Scientist: The binder covers a patch of strands, with a helix on one side and a loop on the other, on a DUF503 domain-containing protein from Calditerrivibrio nitroreducens.

The target is: MLIGSLLLKMNIPAARTLKDKRSVINSLKAKLRNKFNVSVAEVGDKDFWQSAEIAIVVVGDESALIDSQLQEVIKFVENTRDAFIVDIQQEIF

The starting antibody Fv, numbered sequentially along each chain, is: VH: EVQLQQSGAELVKPGASVKLSCTASGFPVTGRNIHWVKQRPEKGLEWIGRIIPVIGKTKYDPKFQDKATITADTSSNTAYLQLSSLTSEDTAVYYCAGSKNWGMSYWGQGTTLTVSS VL: DIQMTQSPASLSASVGETVTITCRASGNVYDDLAWYQQKQGKSPQLLVYNTNKLADGVPSRFSGSGSGTQYSLKINSLQPEDFGSYYCQHSGSGYWTFGGGTKLEIK

Colleague: All structures and binding outcomes here come from computation, not the lab. Heavy CDR-H1 and CDR-H3 meet the target strand from Ile85 to Glu91, with heavy Trp102 reaching across to target Leu7, Leu8, Lys9 and Glu53. CDR-H2 lies against the helix, and light CDR-L1 reaches the loop. I call binder residues heavy or light, and the best design so far the parent.

Scientist: Does the first step, heavy T30L with light Y30L, make the binder less effective?

Colleague: Yes, it is predicted to be less effective. Heavy Thr30 rests against target Gln71, while light Tyr30 lies on target Phe48 and hydrogen-bonds to Gln50. Both leucines only graze the target, and leucine has no hydroxyl for that bond.

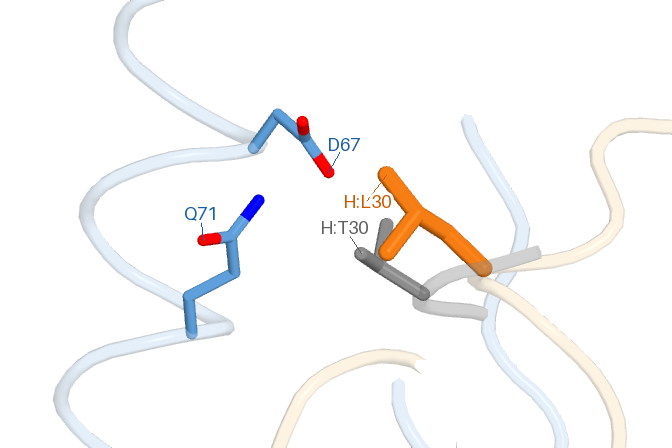
Heavy T30L near target Asp67 and Gln71, with the old side chain gray, the new one orange and target residues blue. The close-ups each come from a single predicted structure, whose polar contacts are dashed; the discussion ignores those that don't recur across predictions.

Scientist: What is the expected outcome of heavy V54F with heavy K100I?

Colleague: Likely far worse than the parent. Heavy Val54 fits against target Gln71 and Ile74, while heavy Lys100 is marginal. The variant cannot be placed reliably, so crowding of the helix by phenylalanine is only a guess.

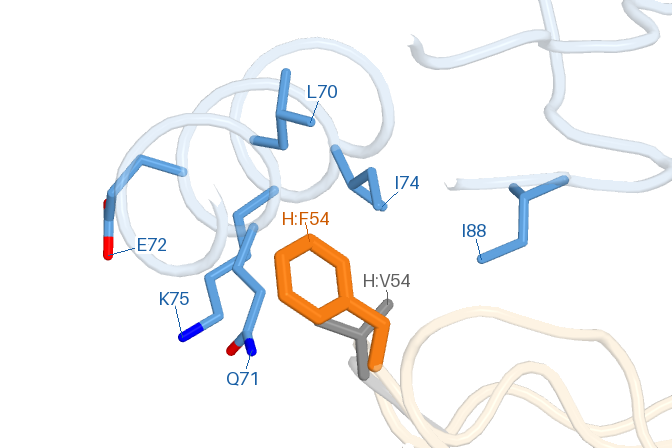
Heavy V54F, laid onto the parent's pose, near target Gln71, Ile74 and Lys75.

Scientist: Are heavy G31S and light S93L enhancing, neutral or detrimental?

Colleague: Enhancing, by prediction, and both carry forward. Heavy Ser31 keeps glycine's backbone hydrogen bond to target Gln90 and adds packing there, although heavy Arg32 loses its bond to that backbone. Light Leu93 has no consistent contact yet, so serine is the more visible explanation.

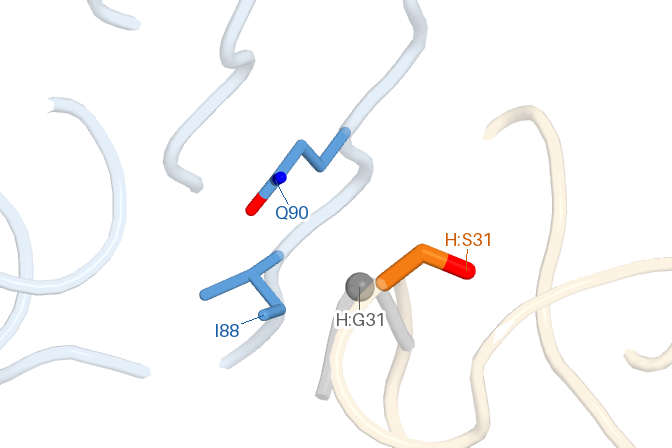
Heavy G31S beside target Ile88 and Gln90.

Scientist: Do heavy S31A, I55G and S99G weaken binding?

Colleague: Yes, greatly, in the prediction. Shrinking all three removes heavy Ser31's bond to target Gln90, heavy Ile55's packing against target Lys75 and Glu78, and heavy Ser99's hydrogen bond to target Asp87. The binder shifts, and heavy Asn33 and Arg50 release the backbone of target Val86.

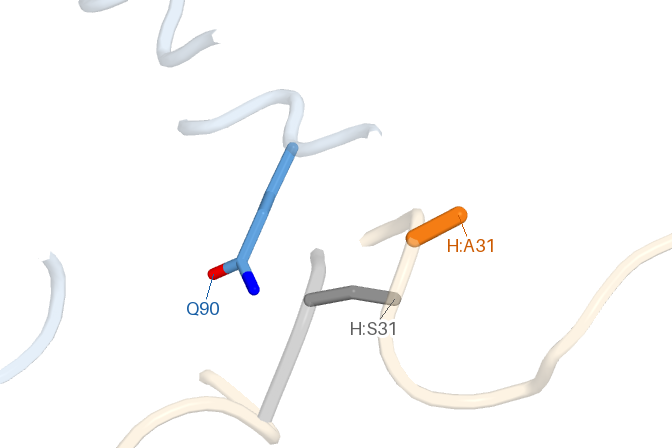
Heavy S31A beside target Gln90.

Scientist: How should heavy R32G with light Y30L and S91T compare with the parent?

Colleague: Likely worse. Heavy Arg32 and light Ser91 have only faint contacts to lose, and light Leu30 still meets target Phe48. Heavy Asn33, however, loses its bond to the target Val86 backbone, perhaps because a neighboring glycine loosens the loop.

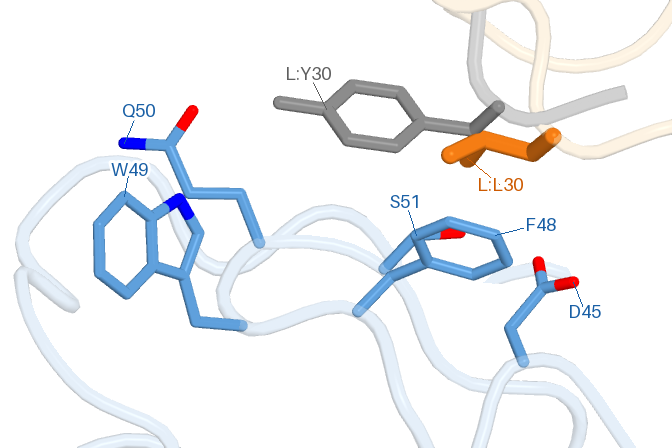
Light Y30L near target Phe48, Gln50 and Ser51.

Scientist: How would you classify heavy S31I with V54I?

Colleague: Detrimental, as modelled. Heavy Ile31 keeps serine's hold on target Gln90, heavy Ile54 keeps valine's on target Gln71 and Ile74, and a few contacts appear elsewhere. The contacts don't explain the decline.

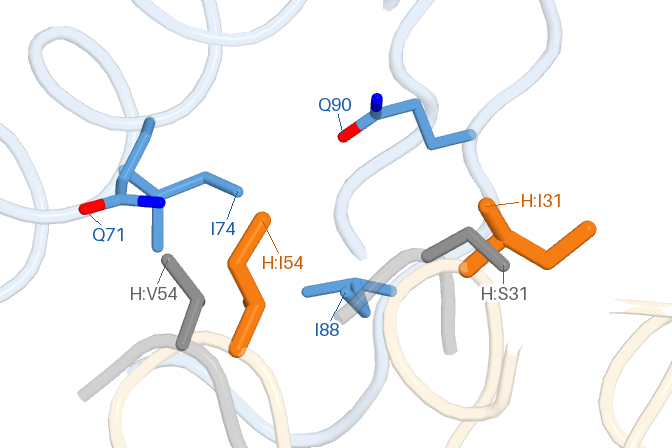
Heavy V54I and S31I near target Gln71, Ile74, Ile88 and Gln90.

Scientist: Is the binder less effective with heavy I55L and S105A?

Colleague: No, it is predicted to be more effective, and this becomes the parent. Heavy Leu55 retains isoleucine's contacts with target Lys75 and Glu78 and also reaches Ile74. Branching farther from the backbone may suit this hydrophobic spot on the helix. Heavy residue 105 stays off the target, though an indirect contribution is possible.

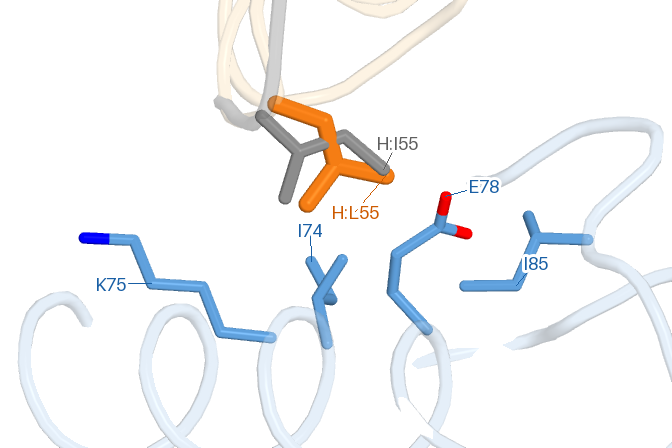
Heavy I55L among target Ile74, Lys75, Glu78 and Ile85.

Scientist: What do you expect from heavy I52T with light Y30R?

Colleague: Binding is likely comparable, so the parent stays. Heavy Thr52 only brushes target Ile88, where isoleucine sits snugly. Light Arg30 gives up tyrosine's contacts with target Gln50 and Ser51 but keeps Phe48, suggesting that those two are dispensable.

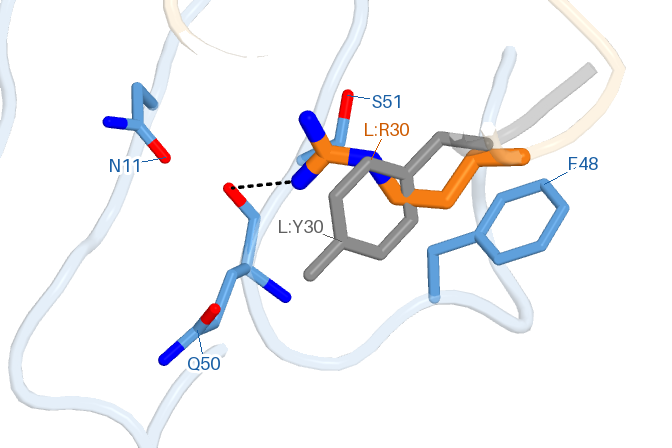
Light Y30R near target Asn11, Phe48, Gln50 and Ser51.

Scientist: Which category fits heavy T30D with G103S?

Colleague: Predicted neutral, and neither is kept. Heavy Asp30 replaces threonine's now faint contacts with a hydrogen bond to target Gln71, while heavy residue 103 makes no lasting contact either way. An exposed bond may gain little over bonding to water.

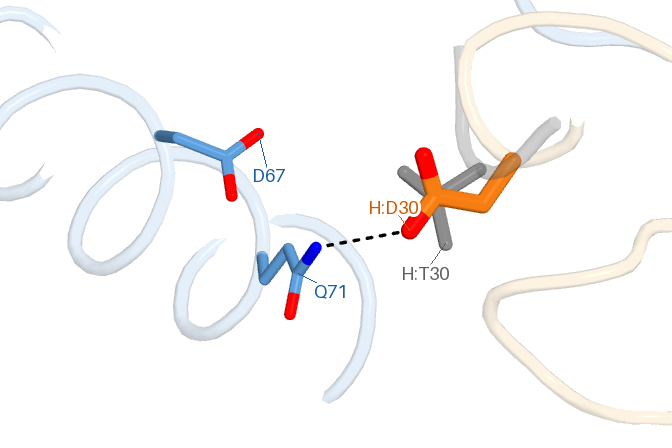
Heavy T30D near target Asp67 and Gln71.

Scientist: Do heavy S99T and light T51A reduce binding?

Colleague: No, they are predicted to be about as effective, leaving the parent unchanged. Heavy Thr99 loses serine's bond to target Asp87, and light residue 51 remains away from the interface. New packing by heavy Ile52 and Trp102 may offset this and other small losses.

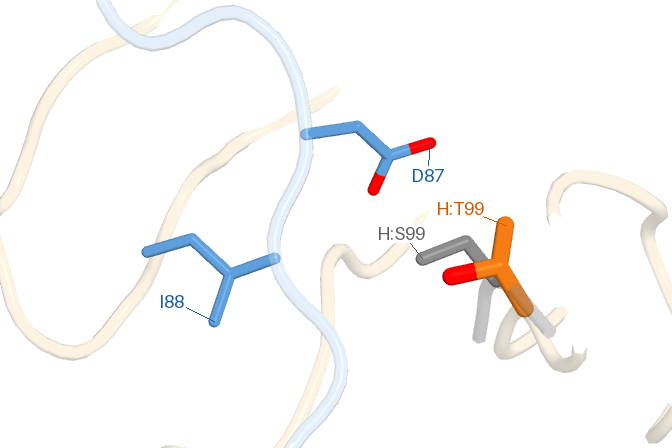
Heavy S99T beside target Asp87 and Ile88.

Scientist: What is the forecast for heavy S31Y, N101D and G103S?

Colleague: Likely improved, and all three carry forward. Heavy Tyr31 keeps the backbone bond to target Gln90, spreads its ring against Asp67, Gln90 and Glu91, and hydrogen-bonds to Asp67. Heavy Arg32 regains its bond to the target Gln90 backbone and its salt bridge to Glu91. Heavy Asp101 preserves asparagine's backbone bond to target Gln89, and heavy Ser103 stays clear. Tyrosine plausibly contributes most, but it is not tested alone.

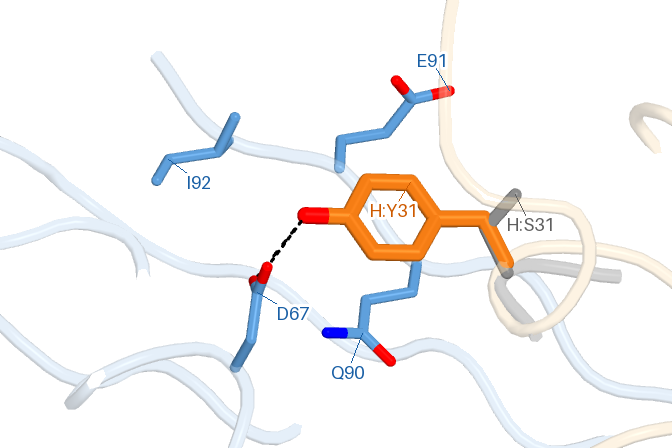
Heavy S31Y among target Asp67, Gln90, Glu91 and Ile92.

Scientist: Are heavy Y31M and S99R enhancing, neutral or detrimental?

Colleague: Strongly detrimental, by prediction. Heavy Met31 holds target Gln90 but loses Asp67 and Glu91. Heavy Arg99 drops serine's bond to target Asp87 and forms no salt bridge despite its complementary charge, so it may be too long for the site.

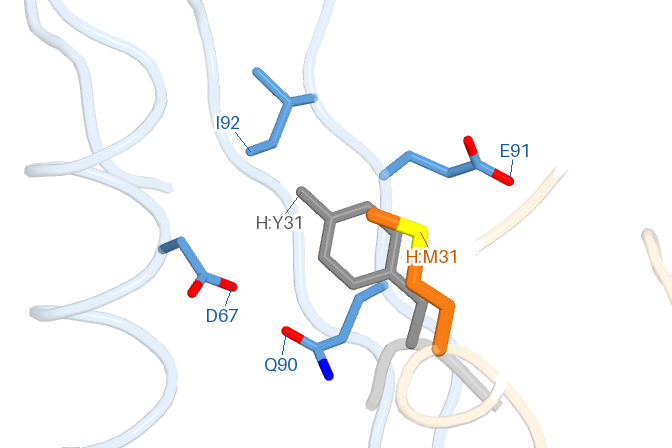
Heavy Y31M near target Asp67, Gln90, Glu91 and Ile92.

Scientist: Does heavy L55W with light D32I make the binder less effective?

Colleague: Yes, less effective in the model. Heavy Trp55 trades target Lys75 for Ile85 and Ile88 and bonds to Glu78, but the binder moves and heavy Tyr31 leaves target Asp67. Light Ile32 merely touches target Lys9, where aspartate forms a salt bridge. Removing that charge near target Asp45 and Glu53 does not rescue the pair.

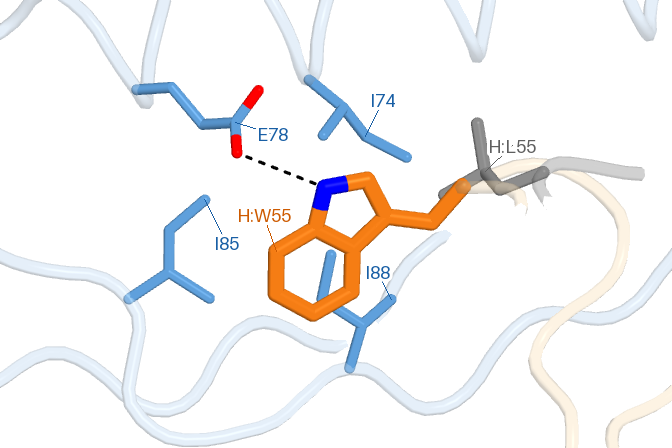
Heavy L55W near target Ile74, Glu78, Ile85 and Ile88, with the old binder laid onto the new pose.

Scientist: What outcome is expected for heavy I52Y with light Y30Q?

Colleague: Likely much impaired. Light Gln30 still meets target Phe48. Heavy Tyr52 reaches beyond target Ile88 to Ile74 and bonds to Gln90, but the binder shifts: heavy Tyr31 loses target Asp67, and its backbone bond slips from Gln90 to Ile92. The added bulk seems to push the loop out of register.

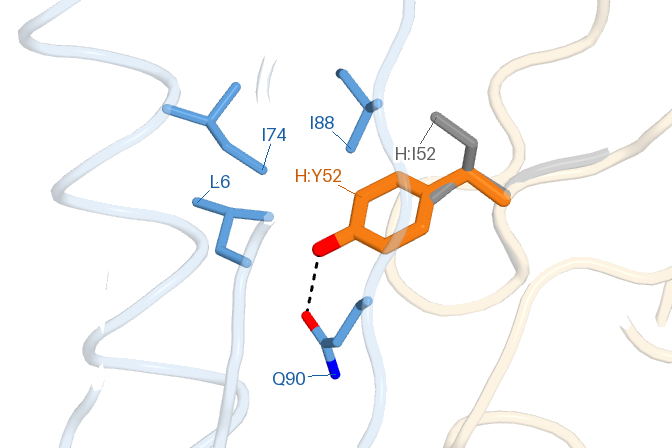
Heavy I52Y near target Ile74, Ile88 and Gln90, with the old binder laid onto the new pose.

Scientist: How do you class heavy Y31R with L55R?

Colleague: Strongly detrimental, as computed. Heavy Arg31 and Arg55 gain salt bridges to target Asp67 and Glu78, respectively, and keep most of the old contacts. Yet heavy Val54 loses target Ile74, and heavy Lys57 no longer lies against target Glu78. Flexible, charged side chains may be costlier to bury here than tyrosine and leucine.

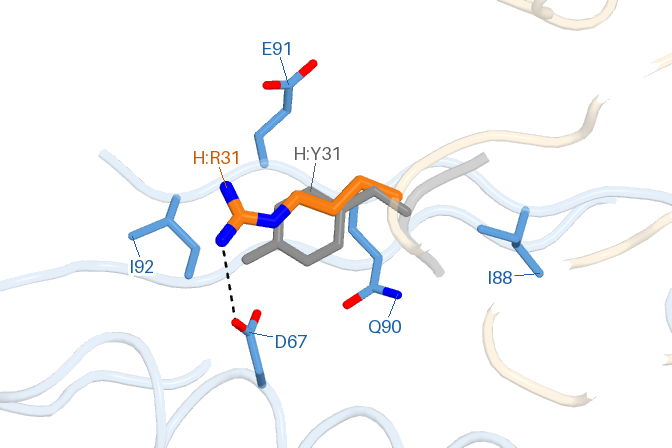
Heavy Y31R near target Asp67, Gln90, Glu91 and Ile92.

Scientist: Do heavy R32T and R50T weaken binding?

Colleague: Yes, weaker binding is predicted. Heavy Arg32 bonds to the target Gln90 backbone and pairs with Glu91, while heavy Arg50 bonds to the target Val86 backbone. The threonines lose all three interactions, presumably for lack of reach and charge.

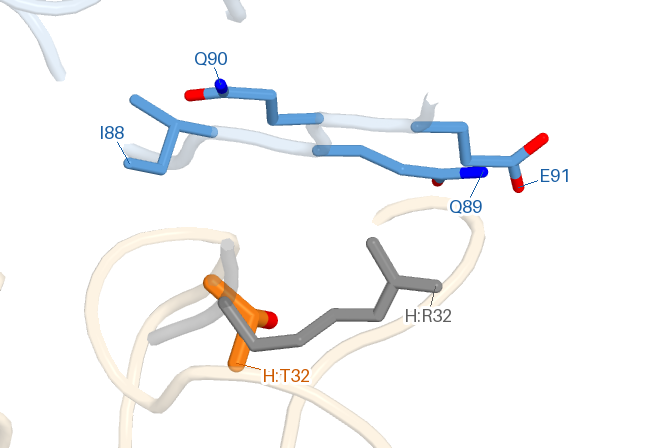
Heavy R32T beside target Ile88, Gln89, Gln90 and Glu91.

Scientist: How should heavy T30V with L55T fare?

Colleague: Likely on a par with the parent, which stays. Heavy Val30 firms up a faint contact with target Gln71. Heavy Thr55 gives up target Ile74 but keeps Lys75 and Glu78, hydrogen-bonding to the latter as heavy Lys57 loses its salt bridge there. The exchanges appear to balance.

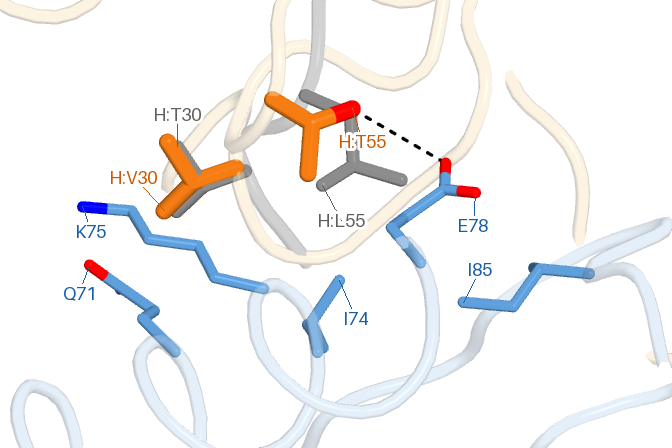
Heavy L55T and T30V near target Gln71, Ile74, Lys75 and Glu78.

Scientist: And which category fits heavy V54Q with S99F?

Colleague: Predicted detrimental. Heavy Gln54 keeps target Ile74 but loses Gln71, and heavy Phe99 covers target Asp87 without serine's hydrogen bond. Heavy Leu55, Lys57 and Trp102 each shed some packing, suggesting that the larger side chains disturb the fit.

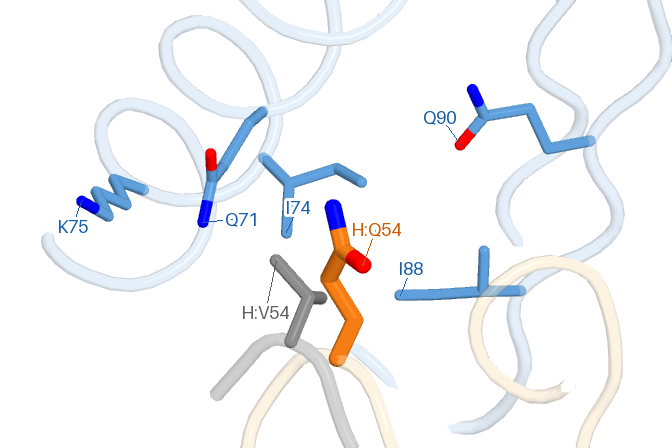
Heavy V54Q near target Gln71, Ile74 and Lys75.

Scientist: Which design is best overall?

Colleague: The one carrying heavy G31Y, I55L, N101D, G103S and S105A, plus light S93L, whose leucine now touches target Asn11 and Gln50. It is predicted to bind far better than the start, with a confidently modelled interface.

Its sequence is: VH: EVQLQQSGAELVKPGASVKLSCTASGFPVTYRNIHWVKQRPEKGLEWIGRIIPVLGKTKYDPKFQDKATITADTSSNTAYLQLSSLTSEDTAVYYCAGSKDWSMAYWGQGTTLTVSS VL: DIQMTQSPASLSASVGETVTITCRASGNVYDDLAWYQQKQGKSPQLLVYNTNKLADGVPSRFSGSGSGTQYSLKINSLQPEDFGSYYCQHSGLGYWTFGGGTKLEIK

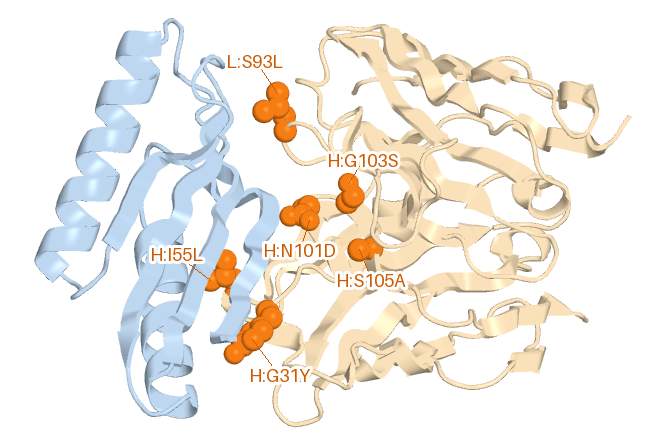
The final complex, with the target pale blue, the binder pale orange and side chains that differ from the start as orange spheres.

Scientist: What does this target want from a binder?

Colleague: The predictions favor a hydrogen-bonded grip on the target strand from Val86 to Glu91, through heavy Arg32, Asn33 and Arg50 and the backbones of heavy 31 and 101. Tyrosine at heavy 31 extends that grip to target Asp67. Heavy 99 suits a small hydroxyl side chain, serine or threonine, beside target Asp87.

Along the helix and target Ile88, they favor compact side chains: isoleucine at heavy 52, valine at heavy 54 and leucine at heavy 55, with threonine tolerated at 52 and 55. Heavy Trp102 spans the strands but is never varied, and light Asp32 pairs with target Lys9. Heavy 30 looks permissive, and light 30 accepts tyrosine or arginine against target Phe48.

Because the substitutions come in groups, individual blame is uncertain. Still, the predictions argue against aromatic bulk in CDR-H2, enlarging heavy 54, large residues at heavy 99, stripping interface side chains to glycine, and adding arginines simply because the target offers a nearby acid.